A minibinder against a bacterial ABM domain-containing protein

Target sequence: MFVVIFKAEIAQLDHEYSQLAQHLRQKALSEYGCLKFGSYTENGQELALSYWSDLKSIQRWQQDREHIVAQQTGQKRWYKHYSVEVCEIQRQYQHRNLK

Starting binder sequence: SDEEIMRDVLDYIEDVADALLAAGEEIDIDVEIKPRRISVTIISRRGGRQKIFQEDWRFPSEISEEQKRRLRRLLERLRRRGVRIRVIVRDSDQ

The two are predicted to dock like this:
Amino acid sequence: MFVVIFKAEIAQLDHEYSQLAQHLRQKALSEYGCLKFGSYTENGQELALSYWSDLKSIQRWQQDREHIVAQQTGQKRWYKHYSVEVCEIQRQYQHRNLK
Amino acid sequence: SDEEIMRDVLDYIEDVADALLAAGEEIDIDVEIKPRRISVTIISRRGGRQKIFQEDWRFPSEISEEQKRRLRRLLERLRRRGVRIRVIVRDSDQ
Repeated sequence: MFVVIFKAEIAQLDHEYSQLAQHLRQKALSEYGCLKFGSYTENGQELALSYWSDLKSIQRWQQDREHIVAQQTGQKRWYKHYSVEVCEIQRQYQHRNLK
Repeated sequence: SDEEIMRDVLDYIEDVADALLAAGEEIDIDVEIKPRRISVTIISRRGGRQKIFQEDWRFPSEISEEQKRRLRRLLERLRRRGVRIRVIVRDSDQ
């Protein structure tokens, strides 16, 4: 299992950013095999995590033309900076408090 | 499994909403239900500050009516606690 960690400092947000981000998230989940996506935004800082079964699915997603154009647009308009890390999950476990 | 994923969805919504309510936040929750996906957006506000939580789950099988009823029951409990809730159901995963 792999996680892609996206971190960004936002320069500006507009209506186009929100619509494009939603579209790309839906495309990754429906067409490229993204298993789960989550994001958190506060005070101009964004963290986004996506979960994948294999690296090839991530690589195919990274080559998507709409995704590439969106990254280029983000570099020019939406982000002051951003980073991407692709990590293999070696172990995972969770605890649930029932009730 | 579909059941494990649905439990993750329910736990996520309840845990985040409970924490935000305890912190005195004003909360909006949008839920979009597709045949094999659930998308949740939680927006909280206090004192002019905003937090945005977004989560999306993909299910191996079509989400059952029983699972949807469990989700609707949780959302109704939260609505009674003052959370503003919108639910959209789609016929297609597109």

The site on this ABM domain-containing protein comprised a strand from Leu35 to Glu42, a neighboring helix bearing Gln22, Arg25, Gln26, Leu29 and Ser30, and the loop residues Cys34 and Arg96. All structures and binding outcomes below came from computation, and none from experiment.

The 94-residue binder laid its third strand along the target's, with Ile52, Gln54, Asp56 and Arg58 making backbone hydrogen bonds to target Thr41, Ser39, Phe37 and Leu35, respectively. Its first helix faced target Arg96. Each mutant was compared with its parent, the best design up to that point.

1. Val87→Leu enlarged a residue on the binder's fourth strand that had no lasting contact with the target. Predicted binding was essentially unchanged, and the parent was kept. Leucine likewise stayed out of the interface.

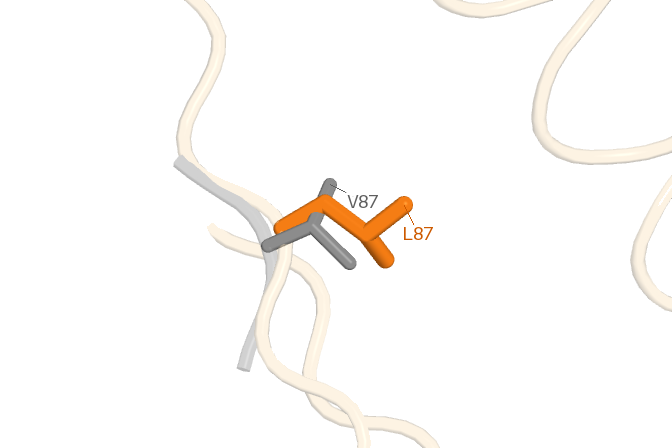
Binder Val87→Leu, with the old side chain gray and the new one orange; target residues, blue in close-ups, are too distant to appear here. These views use one predicted model apiece and draw its polar contacts as dashes; a bond that most other predictions lack is treated as absent in the text.

2. Asp93→Leu replaced a binder loop residue that grazed target Ser30. The mutant came out level in the prediction and was set aside. Leucine found no regular partner, suggesting that the original contact was worth little.

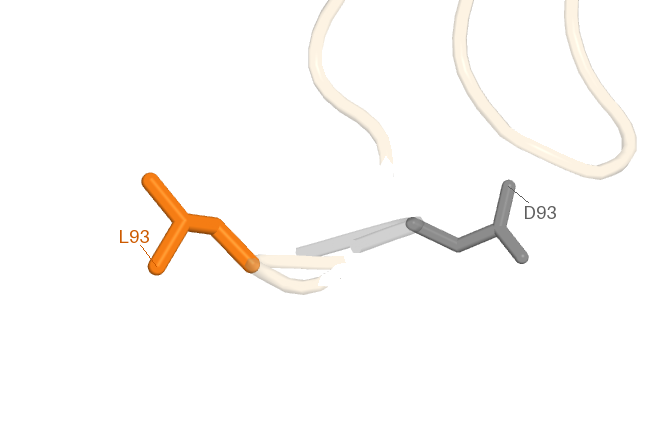
Binder Asp93→Leu, with the old binder superimposed on the new and no target residue near enough to draw.

3. Lys34→Tyr altered a binder loop position that lightly touched target Gln26. The mutation was predicted to strengthen binding and was carried forward. Tyrosine touched Gln26 just as lightly, but binder Arg37 traded a hydrogen bond to that residue's backbone for packing against target Gln26 and Leu29. Binder Asp15 also gained a salt bridge to target Arg96, and the like-charged binder Arg7 no longer lay close to that arginine. The benefit may therefore have been indirect.

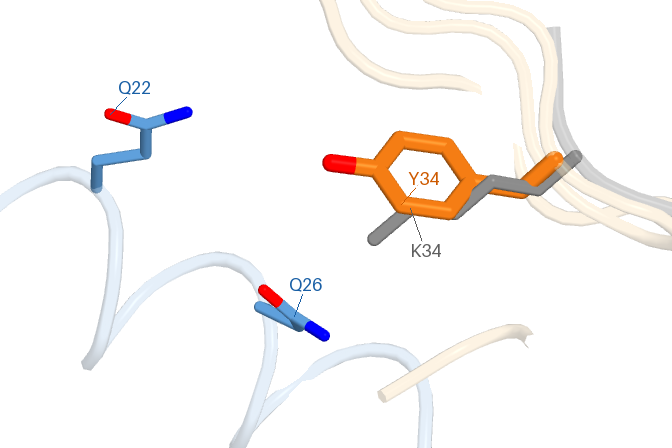
Binder Lys34→Tyr beside target Gln22 and Gln26.

4. Tyr34→Phe removed the hydroxyl from the ring that brushed target Gln26. Expected affinity stayed about the same, so tyrosine remained. Phenylalanine made no consistent contact, which implied that the hydroxyl was not the source of the previous gain.

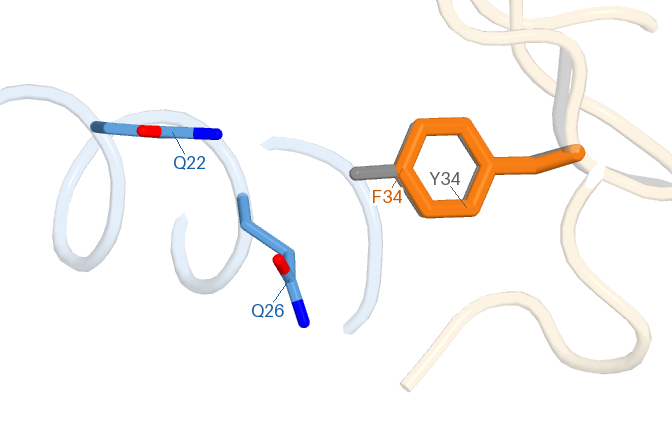
Binder Tyr34→Phe, with target Gln22 and Gln26.

5. Glu32→Thr and Asp56→Trp were made together. Glu32, on the binder's first strand, had skimmed target Gln22, while Asp56 had rested against target Leu29 and paired its backbone with Phe37. The mutant was predicted to bind far worse and was dropped. It could not be placed reliably on the target, leaving its contacts unknown. A bulky indole may have disrupted the strand pairing, although neither mutation was tested alone.

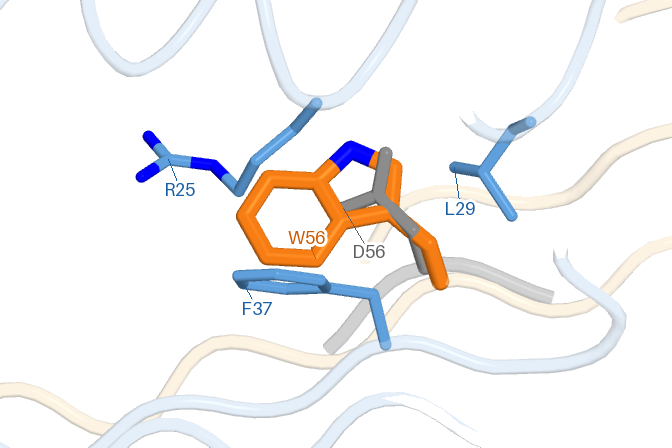
Binder Asp56→Trp, with target Arg25, Leu29 and Phe37.

6. Asp11→Asn and Glu55→Asn removed two negative charges from the binder. Asp11, in the first helix, had packed and formed a salt bridge with target Arg96, and Glu55, in the third strand, had lain over target Gly38. The pair was expected to enhance affinity and gave the new parent. Asn11 still leaned on Arg96 without the salt bridge, and Asn55 only grazed target Phe37 and Gly38. Binder Arg58 gained packing against target Leu29 and Gly33, which may have helped, but the mutated residues' own contacts did not explain the gain.

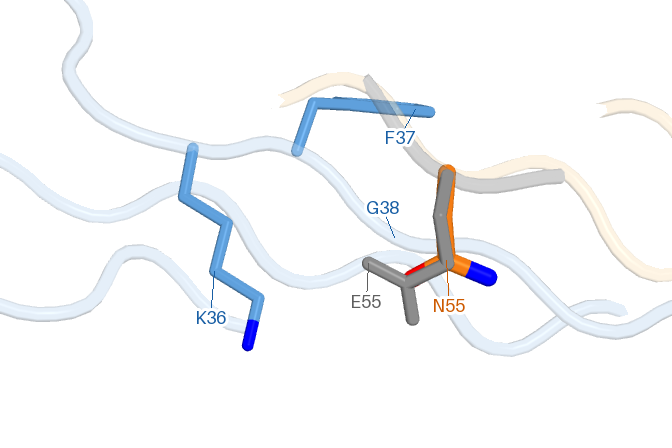
Binder Glu55→Asn near target Lys36, Phe37 and Gly38.

7. Arg37→Asp reversed the charge of a residue on the binder's second strand that lay against target Gln26 and Leu29. The prediction hardly moved, and the parent stood. Aspartate scarcely reached Leu29, and binder Arg58 left target Gly33. New packing of binder Tyr34 and Gln94 against Gln26 perhaps offset these losses.

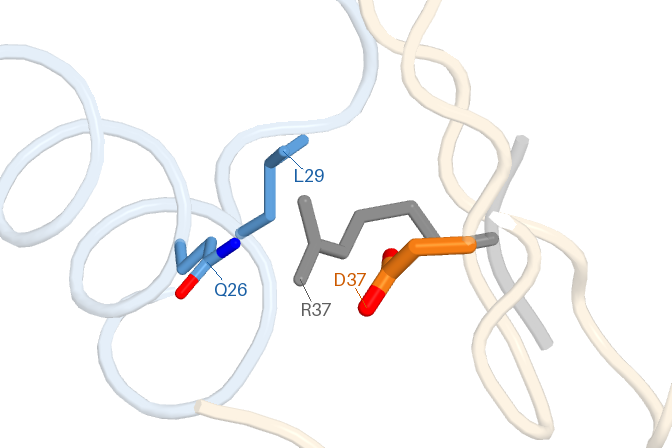
Binder Arg37→Asp, with target Gln26 and Leu29.

8. Gln50→Lys and Asn55→Met changed two residues of the binder's third strand, the former in marginal contact with target Thr41 and Glu42, the latter with Phe37 and Gly38. This mutant came out ahead in the prediction, and both mutations were retained. Lys50 remained marginal, whereas Met55 settled against target Lys36 and Gly38; binder Gln54 lost its packing with target Phe37. Methionine plausibly suited the exposed glycine and the hydrocarbon stem of Lys36, though attraction between Lys50 and Glu42 could also have contributed.

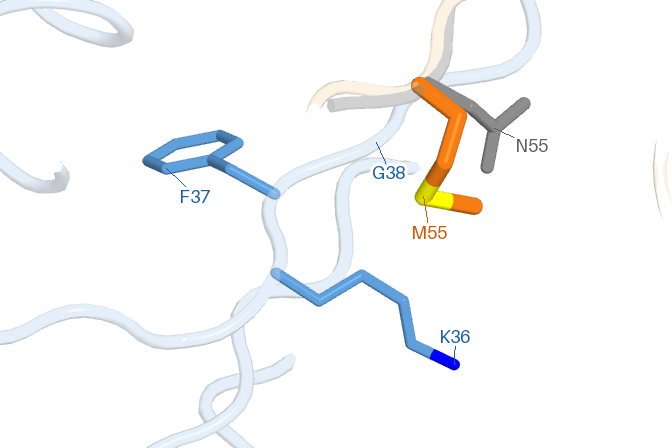
Binder Asn55→Met alongside target Lys36, Phe37 and Gly38.

9. Gln54→Lys was combined with Val89→Tyr. Binder Gln54 had packed against target Arg25 and shared a backbone hydrogen bond with Ser39, while Val89, on the fourth strand, lay outside the interface. No clear change in binding was predicted, and neither mutation was kept. Lys54 preserved both contacts, Tyr89 made none that persisted, and binder Asp56 added packing against Arg25.

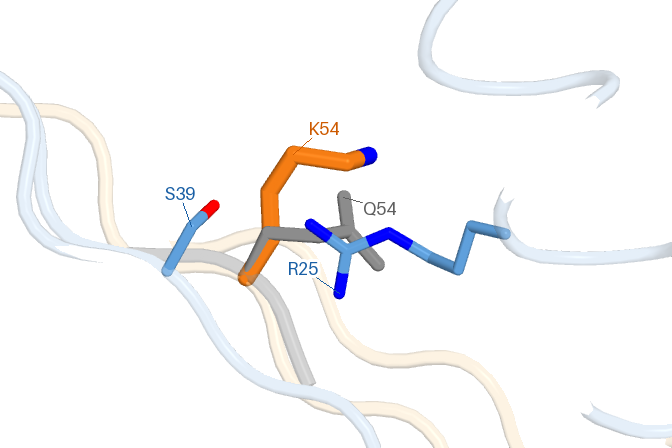
Binder Gln54→Lys, with target Arg25 and Ser39.

10. Ala19→Met, at a first-helix position with no regular target partner, accompanied Gln54→Lys at the residue facing target Arg25 and Ser39. The mutant was predicted to bind about as well as the parent, which was retained. Met19 stayed clear of the target. Lys54 kept the backbone bond but lost its packing against Arg25, a contact that binder Asp56 took up, possibly in compensation.

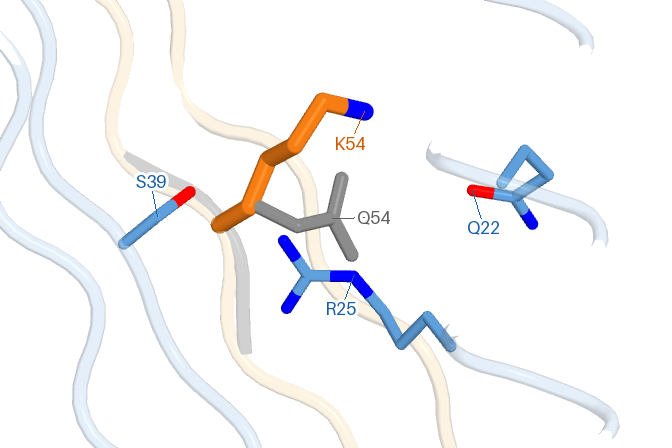
Binder Gln54→Lys, with target Gln22, Arg25 and Ser39.

11. Lys51→Trp replaced a side chain of the binder's third strand that stretched across target Tyr40 and Glu42. It was predicted to weaken binding greatly and was discarded. Tryptophan packed against Glu42 and hydrogen-bonded to it, but no longer lay on Tyr40. The new bond probably could not make up for the loss of a flexible, positive side chain beside the glutamate.

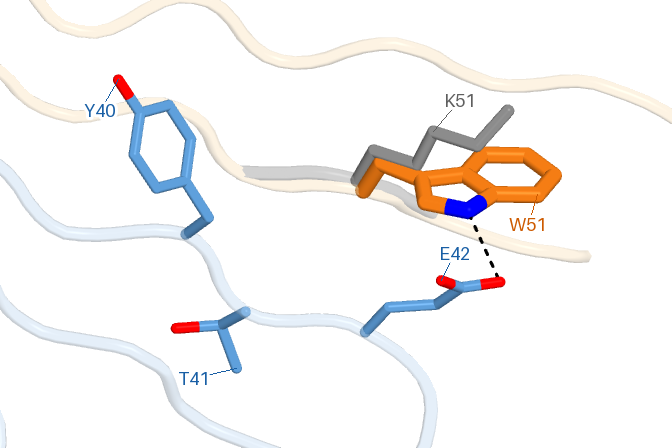
Binder Lys51→Trp beside target Tyr40, Thr41 and Glu42.

12. Gln54→Lys and Asp93→Leu were paired. In this parent, Gln54 contacted target Arg25 and Ser39, and Asp93 made a backbone hydrogen bond to target Gln26. Predicted affinity was much the same, and the mutant was not adopted. Lys54 held the glutamine's contacts, while Leu93 lost touch with the target. A new salt bridge from binder Glu14 to target Arg96 may have balanced that loss.

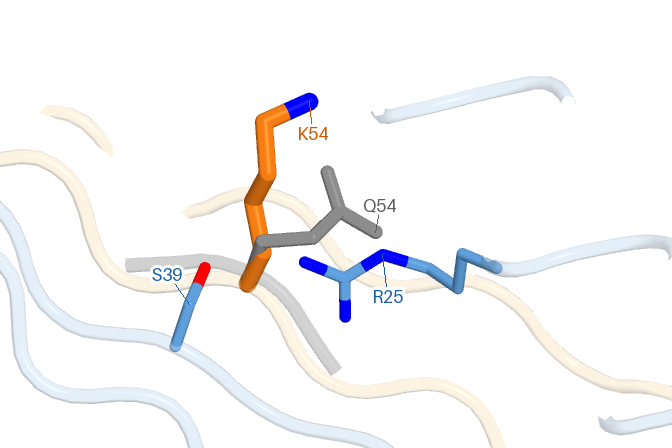
Binder Gln54→Lys near target Arg25 and Ser39.

13. Asn11→Ile and Lys51→Phe put hydrophobic side chains where binder Asn11 had met target Arg96 and Lys51 had met target Tyr40 and Glu42. The mutant came out far behind in the prediction and went no further. Both new residues packed against the same partners as before, so lost packing was no explanation. Together with the tryptophan result, this suggested that the charge of Lys51 mattered, although Ile11 may have shared the cost.

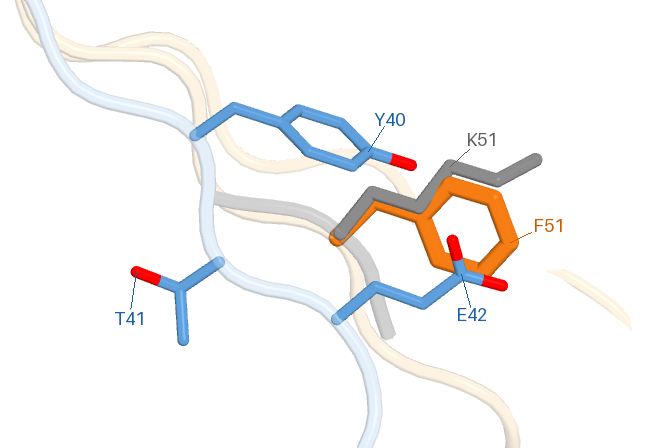
Binder Lys51→Phe, with target Tyr40, Thr41 and Glu42.

14. Ile52→Tyr and Asp56→Val changed binder residues whose backbones paired with target Thr41 and Phe37; Asp56 also lay against target Leu29. The combination was expected to reduce affinity, and the parent was kept. Those contacts survived, and Tyr52 and Val56 added packing against Thr41 and Phe37, respectively. Binder Gln54 switched from packing to hydrogen bonding with target Arg25. Removing a negative charge near that arginine may have outweighed the extra packing, but the effect of Tyr52 could not be separated.

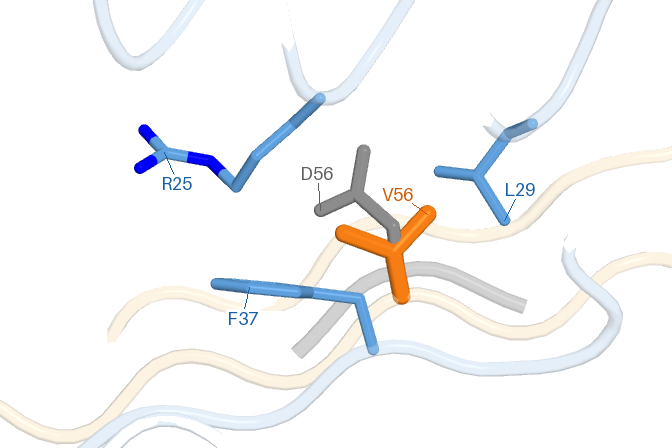
Binder Asp56→Val among target Arg25, Leu29 and Phe37.

15. Glu32→Asn and Arg37→Ile replaced a binder glutamate that just reached target Gln22 and an arginine that rested on target Gln26 and Leu29. The mutant was predicted to bind better and became the parent. Asn32 had no lasting contact, while Ile37 packed against target Leu29 and Ser30. Binder Tyr34 and Gln54 gained packing with target Gln26 and Phe37, respectively, and binder Asp93 lost its hydrogen bond. A compact hydrophobic side chain probably suited Leu29, though the gain belonged to the pair.

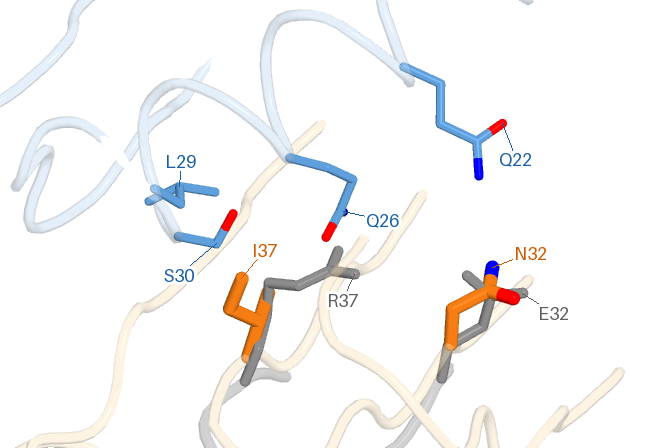
Binder Arg37→Ile and Glu32→Asn, with target Gln22, Gln26, Leu29 and Ser30.

16. Ile88→Val shortened a residue on the binder's fourth strand that had no stable target contact. The mutation was neutral in the prediction, and isoleucine stayed. Valine did not engage the target either.

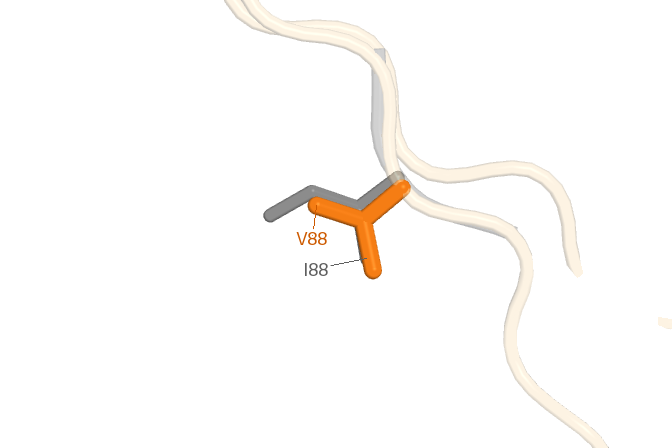
Binder Ile88→Val, with no target residue close enough to show.

17. Met55→Lys placed a positive charge at the binder position that packed against target Lys36. The mutation was predicted to weaken binding and was rejected. Lys55 only brushed target Phe37 and Gly38. Although binder Asp56 gained packing with Phe37, target Lys36 lost both its salt bridge to binder Asp8 and its packing with binder Trp57. Repulsion between the two lysines probably unsettled this cluster.

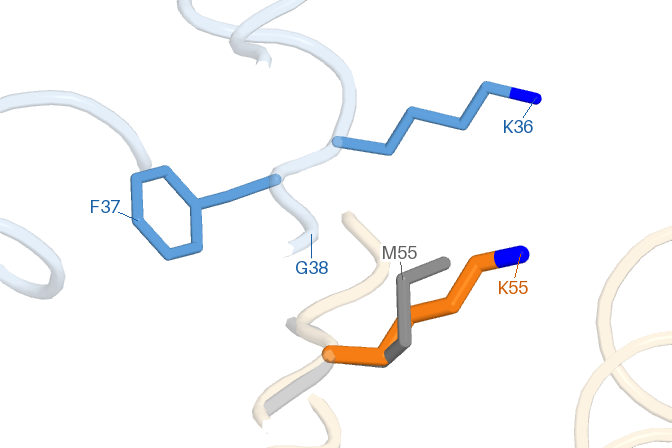
Binder Met55→Lys, with target Lys36, Phe37 and Gly38.

18. Asn11→Thr and Ile37→Met altered the binder residues lying against target Arg96 and against target Leu29 and Ser30, respectively. This mutant came out behind in the prediction, leaving the parent in place. Thr11 still met Arg96, while Met37 kept Leu29 but exchanged Ser30 for Gln26. Flexible methionine may have fitted the target helix less snugly, or β-branched threonine may have suited the binder helix poorly.

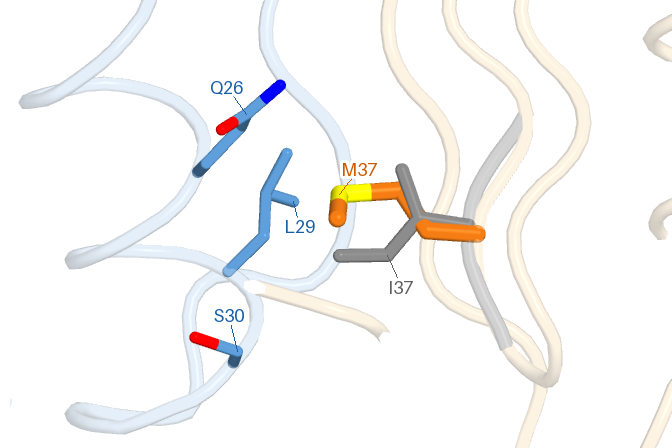
Binder Ile37→Met beside target Gln26, Leu29 and Ser30.

The best design overall was mutant 15, which differed from the start by Asp11→Asn, Glu32→Asn, Lys34→Tyr, Arg37→Ile, Gln50→Lys and Glu55→Met. It was predicted to bind far better than the starting binder, and its interface was modelled with confidence.

Final binder sequence: SDEEIMRDVLNYIEDVADALLAAGEEIDIDVNIYPRIISVTIISRRGGRKKIFQMDWRFPSEISEEQKRRLRRLLERLRRRGVRIRVIVRDSDQ

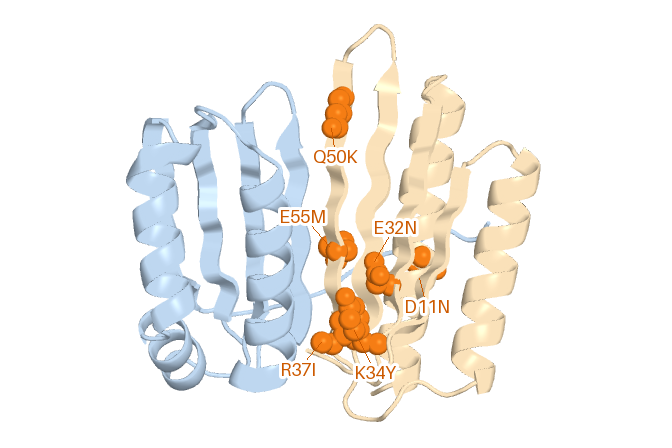
The final complex, with the target pale blue, the binder pale orange and side chains that differ from the start shown as orange spheres.

The predictions favored a binder that paired with the target strand through the backbone of positions 52, 54, 56 and 58, with Phe53 and Trp57 covering target Tyr40 and Lys36. The clearest side-chain preferences were lysine at 51, beside target Tyr40 and Glu42, and uncharged methionine at 55, against target Lys36. Paired mutations gave less certain support to a small acid at 56 near target Arg25, a compact hydrophobe at 37 against target Leu29, and asparagine at 11 by target Arg96. Either tyrosine or phenylalanine served at 34, and binder Asp8 and Asp15 supplied salt bridges to target Lys36 and Arg96.

The predictions disfavored aromatic rings at 51, lysine at 55, and both mutants that replaced Asp56, even the one that added packing. Position 54 tolerated glutamine or lysine, and the mutations tried at 19, 87 to 89 and 93 offered no predicted advantage.